# Side-chain preferences of a nanobody modelled against a Hyphomicrobiales transcriptional regulator

The target is a transcriptional regulator from Hyphomicrobiales, possibly a single domain of it, with the sequence: MNRFEFIDRTHINPQTLEVWLQEEWLLPNAASTDMEFSDIDVARAALILDLKERLGVNDEGVGVILHLVDQVHGLRQFAASLMSTTSDEAIGKVGSSQL

The starting binder is a 117-residue nanobody (VHH): QVQLQESGGGLVQPGGSLRLSCAASGFTSSAYYMRWYRQAPGEEREFVAFISSKGRRINYADSVKGRFTISRDNGKNTLYLQMNSLKPEDTAVYFCVATSLKGNPSWGQGTQVTVSS

This is the structural model for those sequences.
């Protein structure tokens, strides 16, 4: 979705988005030269709002939390990669062998 | 009014290396996302690499990961692409792209990279 649609979906003002982009709390799609965002970015914006507005987390705390969230996503992708490799072997080979 | 000038392209043998540079001028702010794109004859422009304004976030296309390294020198307003282990498939015109935080992209004119024996 473009910048306008993203602001509409998240209900953040344009100045807030610019600050979050400058802090690199949000990043646009790497492969698009247009300012494009996804539903993952909408969820991340909702998290930032929740941390700041409902939980009262300061900017330093938001930065730490987002860093940790990124580390969790990286570990989950690594684990999923290992599971996908194991699953492919199990499905193709084990099913045939157990006849 | 942002202007981008790529340089460092040329002819290289497979397995060789090249370093592309992109000199940026006319910026009124230091906050820009920088990208490399490439276009082979008869093909669509293809994403190669991304670096965030502060250089803390970097992404690569799968086809170049592990062989290419994007970097930037914000003191010189210059973007770099180190290309190692070059393949014939890497033959293309390489474009530097700068995107402001407001989403306005600016494109360079491109530099030709040819990988051939």
């Amino acid at each position: 979705m473009n910048r306008f649609e993203f602001i509409d979906r998240t209900h953040i003002n344009p100045q807030t988005l610019e600050v979050w982009l400058q802090e690199e709390w949000l990043l646009p799609n790497a492969a698009s030269t247009d300012m494009e965002f996804s539903d993952i970015d909408v969820a991340r914006a909702a998290l930032i709002l929740d941390l700041k507005e409902r939980l009262g987390v300061n900017d330093e705390g938001v930065g730490v939390i987002l860093h940790l969230v990124d580390q969790v996503h990286g570990l989950r992708q690594f684990a999923a990669s290992l599971m996908s490799t194991t699953s492919d072997e199990a499905i193709g080979k084990v099913g045939s062998s157990q006849l | 009014q942002v202007q981008l000038q790529e340089s460092g392209g040329g002819l290289v043998q497979p397995g060789g290396s090249l370093r592309l540079s992109c000199a940026a001028s006319g910026f009124t702010s230091s906050a820009y996302y920088m990208r490399w794109y490439r276009q082979a004859p008869g093909e669509e422009r293809e994403f190669v690499a991304f670096i965030s304004s502060k250089g803390r976030r970097i992404n690569y296309a799968d086809s170049v990961k592990g062989r290419f390294t994007i970097s930037r020198d914000n003191g010189k307003n210059t973007l770099y692409l180190q290309m190692n282990s070059l393949k014939p498939e890497d033959t293309a015109v390489y474009f530097c792209v700068a995107t402001s935080l407001k989403g306005n992209p600016s494109w360079g004119q491109g530099t030709q990279v040819t990988v051939s024996s």

The site centres on a target loop comprising Glu24 and Leu27 to Met35, flanked by helical residues that include Arg3, Glu18, Leu21, Gln22, Arg44 and Asp70. All three CDRs and part of the nanobody framework meet this surface. Numbering is sequential along each chain and follows no antibody scheme.

All structures and outcomes described here are computational predictions, untested by experiment. Each step mutates the parent sequence, meaning the best design up to that point, and is compared with it.

## The CDRs along the target's helix and loop

Variant K102I has far lower predicted target affinity than the parent sequence. The binder's Lys102, in CDR3, forms a salt bridge with the target's Glu18, whereas with isoleucine the complex cannot be modelled reliably. A branched hydrocarbon cannot pair with a carboxylate, which suggests that this charge pair helps anchor CDR3.

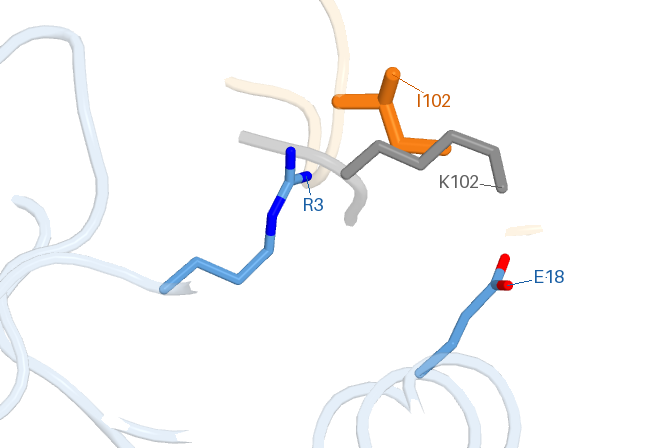
Close-up of K102I with the old side chain in gray, the new one in orange and the target's Arg3 and Glu18 in blue. Each close-up shows one of several predicted models, with close polar atoms joined by dashes; the description keeps to bonds found in a majority of the models.

In the Y33R variant, the binder's modelled hold on the target is much weaker. Tyr33 of CDR1 rests against the target's Leu27 and Pro28, but arginine yields no dependable arrangement of the chains. A flexible, charged side chain is probably a poor partner for this nonpolar patch.

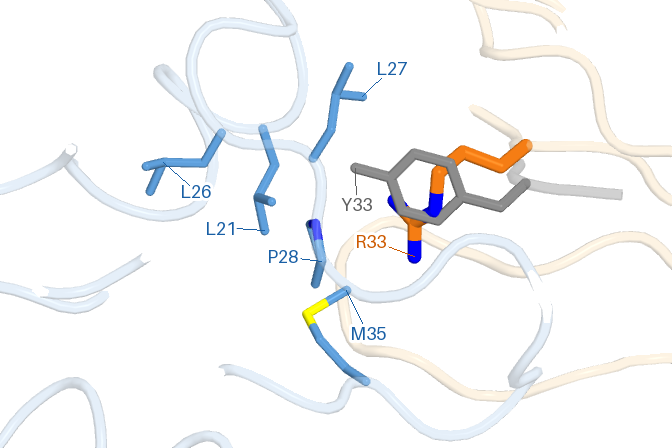
Y33R beside target residues Leu21, Leu27, Pro28 and Met35.

The binder is next changed by S52R, and a large impairment of binding is predicted. Ser52 of CDR2 hydrogen-bonds to the target's Glu24 and touches Leu27. Arginine could in principle pair with the glutamate, yet its binding mode is uncertain, perhaps because the space accommodates only a small residue.

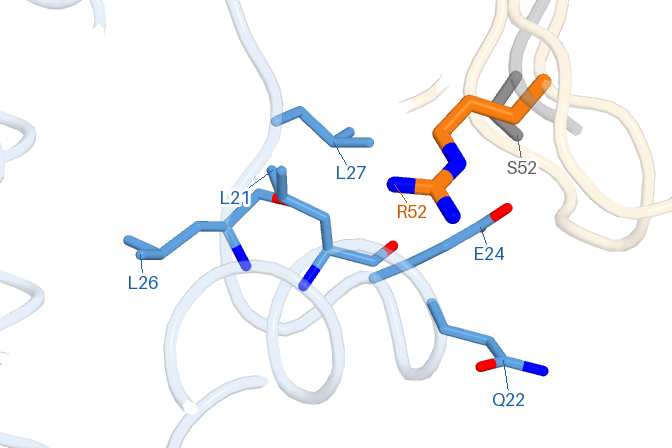
S52R laid onto the parent's pose, with target residues Leu21, Glu24 and Leu27.

Variant T99Q has higher predicted affinity and becomes the parent sequence. Like the threonine it replaces in CDR3, Gln99 hydrogen-bonds to the backbone of the target's Thr33, and its longer side chain also lies against Thr33 and Met35. The added reach appears to outweigh two losses elsewhere: the salt bridge from binder Arg56 to target Glu24, and the contact of binder Val97 with Thr33.

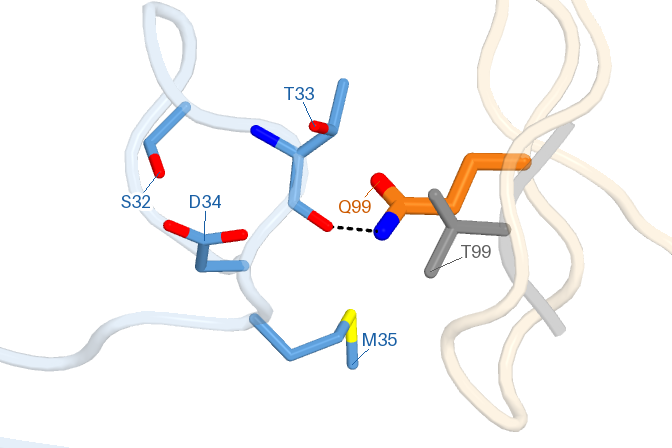
T99Q alongside the target segment from Ser32 to Met35.

## Around the target's Pro28 to Met35

In the F50A variant, the computed hold on the target is weaker. Position 50, in CDR2, touches the target's Ala30 with either side chain, but the binder shifts when the ring is removed. Its Tyr32 and Tyr33 make new contacts with Pro28, Tyr33 also reaches Ala30, and Leu101 leaves the target's Gln22. The phenyl ring may therefore help set how the nanobody sits.

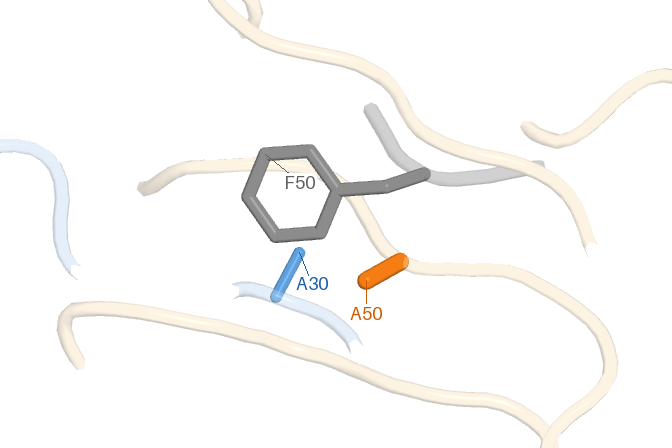
F50A and the target's Ala30.

Changing the binder by Y33W also impairs predicted binding. Tryptophan keeps the contact with the target's Pro28 and reaches Leu21 and Met35, but gives up the one tyrosine makes with Leu27. Touching more residues is not sufficient, and the larger indole may fit the patch less well.

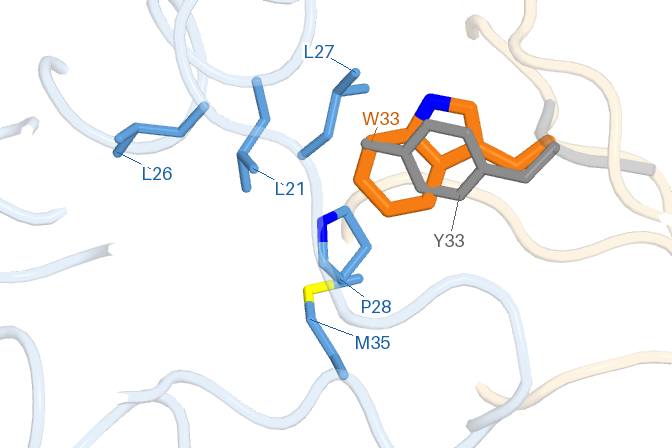
Y33W among target residues Leu21, Leu27, Pro28 and Met35.

Variant P105S has higher predicted affinity and is carried forward with T99Q. Pro105 of CDR3 simply leans against the target's Thr33, whereas serine hydrogen-bonds to that residue's backbone. The binder's Val97 and Trp107 gain contact with Thr33 as Gln99 loses its nonpolar contact there. Proline cannot donate a hydrogen bond, so serine plausibly serves this loop backbone better.

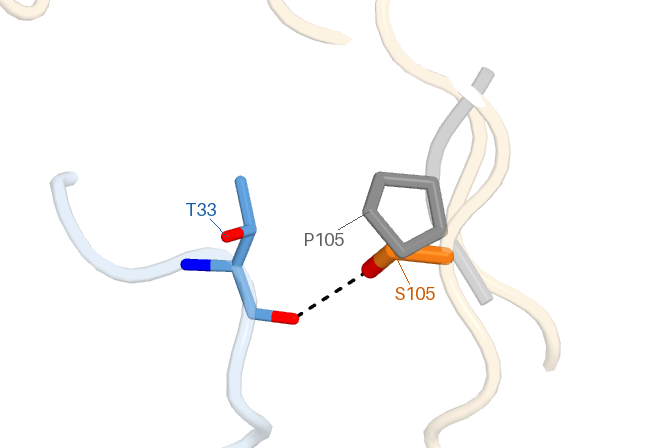
P105S next to the target's Thr33.

## CDR2 and the neighbouring loops

In the S53Y variant, the modelled hold is essentially unchanged, and the parent sequence is retained. Residue 53 of CDR2 hydrogen-bonds to the target's Glu24 through the backbone in both cases. The neighbouring Ser52 gains contact with target Leu27, but the tyrosine ring finds no partner, which may explain the neutral result.

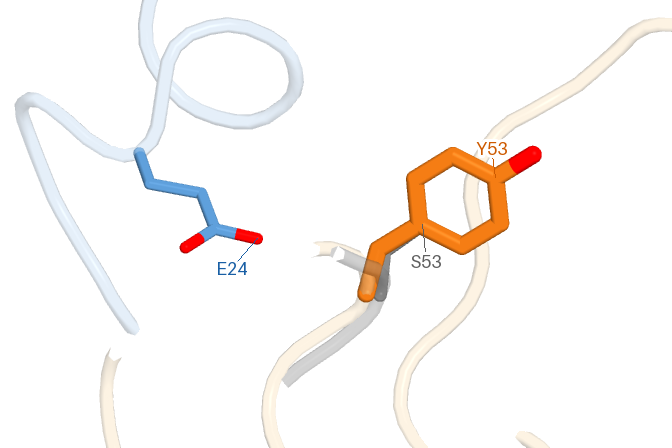
S53Y near the target's Glu24.

The binder is then changed by F50L, with a severe predicted impairment. Leucine touches the target's Ala30 as phenylalanine does, but the surrounding contacts rearrange. Binder Tyr32 and Tyr33 engage Pro28, and Tyr33 exchanges Leu27 for Ala30. Binder Arg35 loses its hydrogen bond to the Asn29 backbone and its nonpolar contact with Ala30. The flat ring seems to support its neighbours in a way that a branched chain cannot.

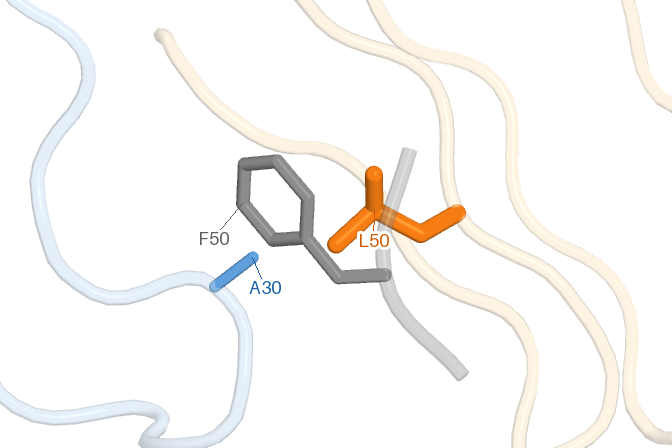
F50L with the target's Ala30.

Variant F50Y has far lower predicted affinity. The parent's ring lies against the target's Ala30, while the variant has no trustworthy modelled complex. Tyrosine adds only a hydroxyl, so the position may lack room or a polar partner for it, although no contacts are available to confirm this.

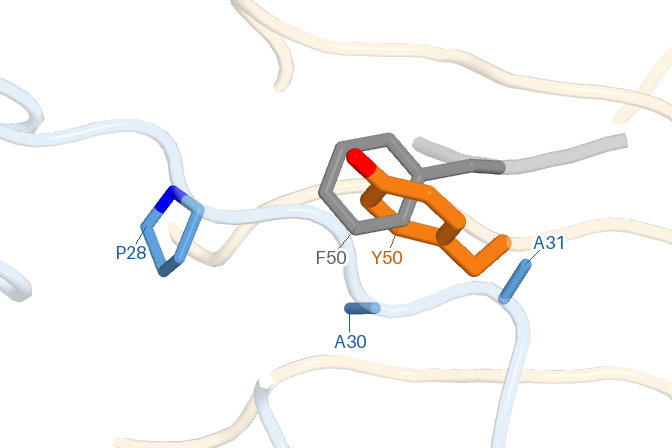
F50Y beside target residues Pro28, Ala30 and Ala31.

In the S100F variant, the computed hold is weaker. Both serine and phenylalanine at this CDR3 position merely graze the target's Met35. The added ring makes no new interaction, and the contacts do not account for the decline.

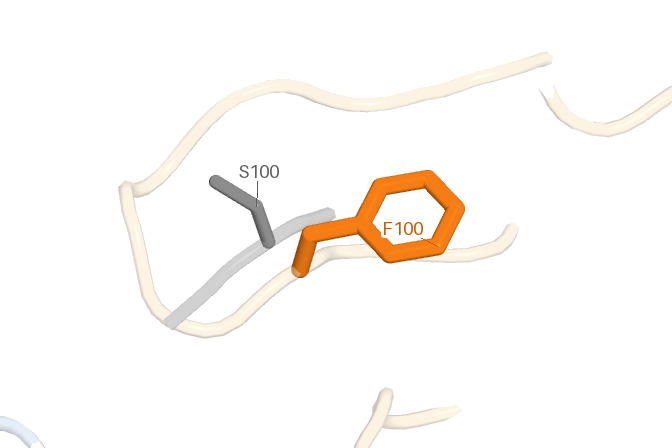
S100F, with no target residue close enough to be drawn.

## CDR1 and the target's nonpolar patch

The binder is changed by Y33F, and enhanced binding is predicted, so this mutation joins T99Q and P105S. In the current parent, Tyr33 contacts the target's Leu27, Pro28 and Met35. Phenylalanine preserves all of these and adds Leu21. Removing the hydroxyl probably lets the ring settle among the nonpolar side chains, and unlike tryptophan it gains Leu21 without surrendering Leu27.

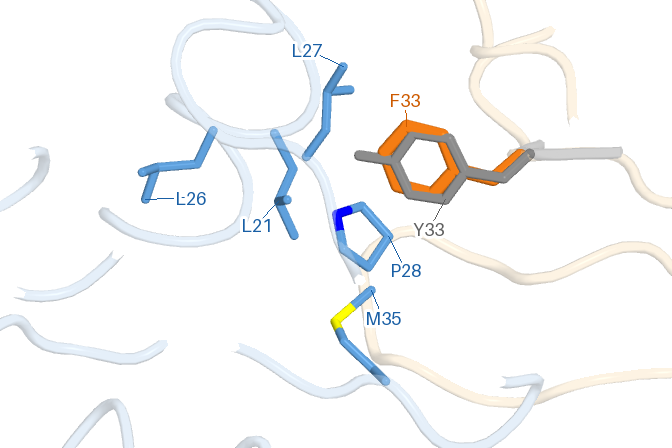
Y33F among target residues Leu21, Leu27, Pro28 and Met35.

Variant F33I has lower predicted affinity than this new parent sequence. Isoleucine retains only the target's Pro28, losing Leu21, Leu27 and Met35. Binder Ser52 gains a contact with Glu24, but Leu101 loses its backbone hydrogen bond to target Arg3. Hydrophobicity alone appears insufficient without the span of a ring.

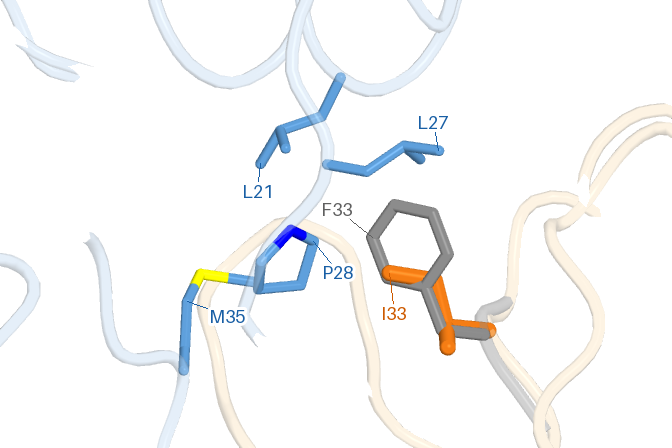
F33I with target residues Leu21, Leu27, Pro28 and Met35.

## CDR2 from the target's Ala30 to Asp70

In the S53P variant, the modelled hold is about the same, and serine stays. Proline removes the backbone hydrogen bond to the target's Glu24 but lies against that residue instead, as does binder Ser52. The new contacts may offset the lost bond.

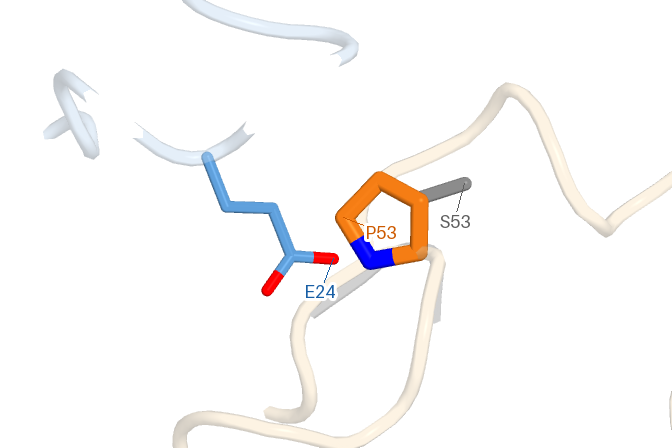
S53P beside the target's Glu24.

The binder is changed by F50Y again, now in the parent carrying Phe33, and predicted binding is impaired, though by a smaller margin than before. This time tyrosine can be placed, touching the target's Ala30 just as phenylalanine does. The contacts do not explain the loss, but the hydroxyl is disfavored in both backgrounds.

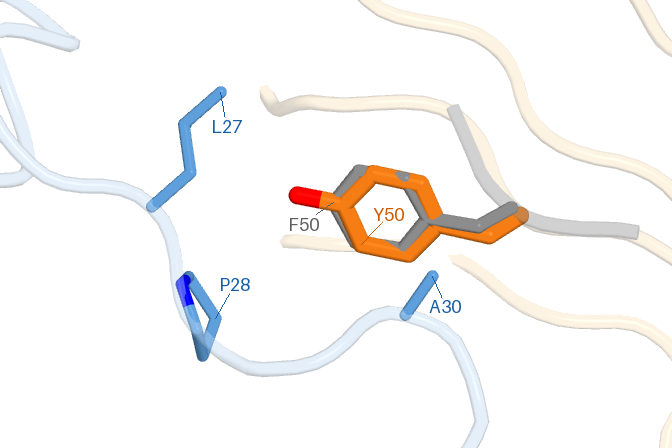
F50Y with target residues Leu27, Pro28 and Ala30.

Variant S52Y has far lower predicted affinity. The parent's Ser52 hydrogen-bonds to the target's Glu24, whereas tyrosine leaves the placement of the binder unresolved. Since tyrosine also offers a hydroxyl, bulk is the likelier cause, consistent with the result for arginine.

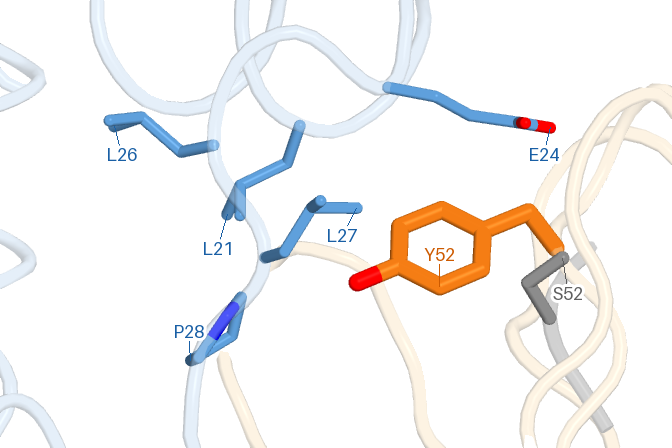
S52Y near target residues Leu21, Glu24, Leu27 and Pro28.

In the R57Y variant, the computed hold is effectively unchanged, and the parent sequence is kept. Arg57 of CDR2 touches the target's Leu27 and forms a salt bridge with Asp70, but sits close to the like-charged Arg44. Tyrosine drops both the attraction and the repulsion, and rests against Glu24 and Leu27. These effects may roughly cancel.

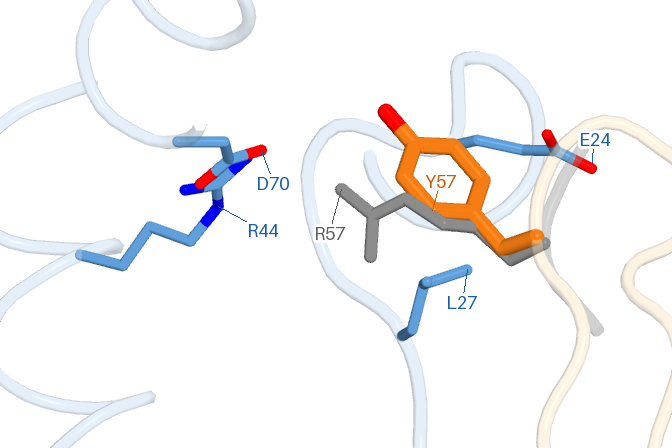
R57Y with target residues Glu24, Leu27, Arg44 and Asp70.

## The interface as a whole

The best design carries Y33F/T99Q/P105S. Its interface is modelled with confidence, and its predicted binding is far better than that of the starting nanobody.

Its sequence is: QVQLQESGGGLVQPGGSLRLSCAASGFTSSAYFMRWYRQAPGEEREFVAFISSKGRRINYADSVKGRFTISRDNGKNTLYLQMNSLKPEDTAVYFCVAQSLKGNSSWGQGTQVTVSS

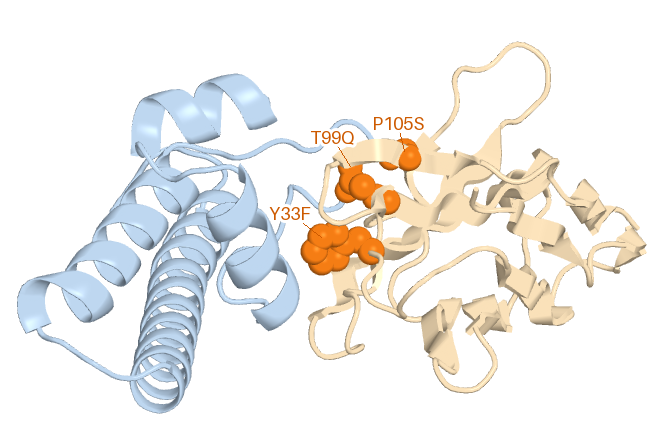
The whole final complex, with the target in pale blue, the binder in pale orange and the mutated side chains as orange spheres.

The predictions favor a binder that pairs nonpolar rings with hydrogen bonds to the target's loop backbone. At binder position 33, phenylalanine best covers the target's Leu21, Leu27, Pro28 and Met35. Phenylalanine is also preferred at position 50, against Ala30. Glutamine at 99 and serine at 105 both bond to the backbone of target Thr33, with the glutamine extending to Met35. At the edges, the models favor a small hydrogen-bonding residue at 52 for the target's Glu24 and lysine at 102 for its Glu18.

The binder's Arg35 and Tyr37 also bond to the loop backbone, Phe47 and Trp107 lie against the loop, and Leu101 meets the target's Leu21 and Gln22. These positions are not varied, so their preferences remain open. Positions 53 and 57 accept the substitutions tried without predicted gain. The predictions disfavor bulk at 52, phenylalanine at 100, loss of the charge at 102, and any of the tested alternatives to a plain phenyl ring at 33 and 50.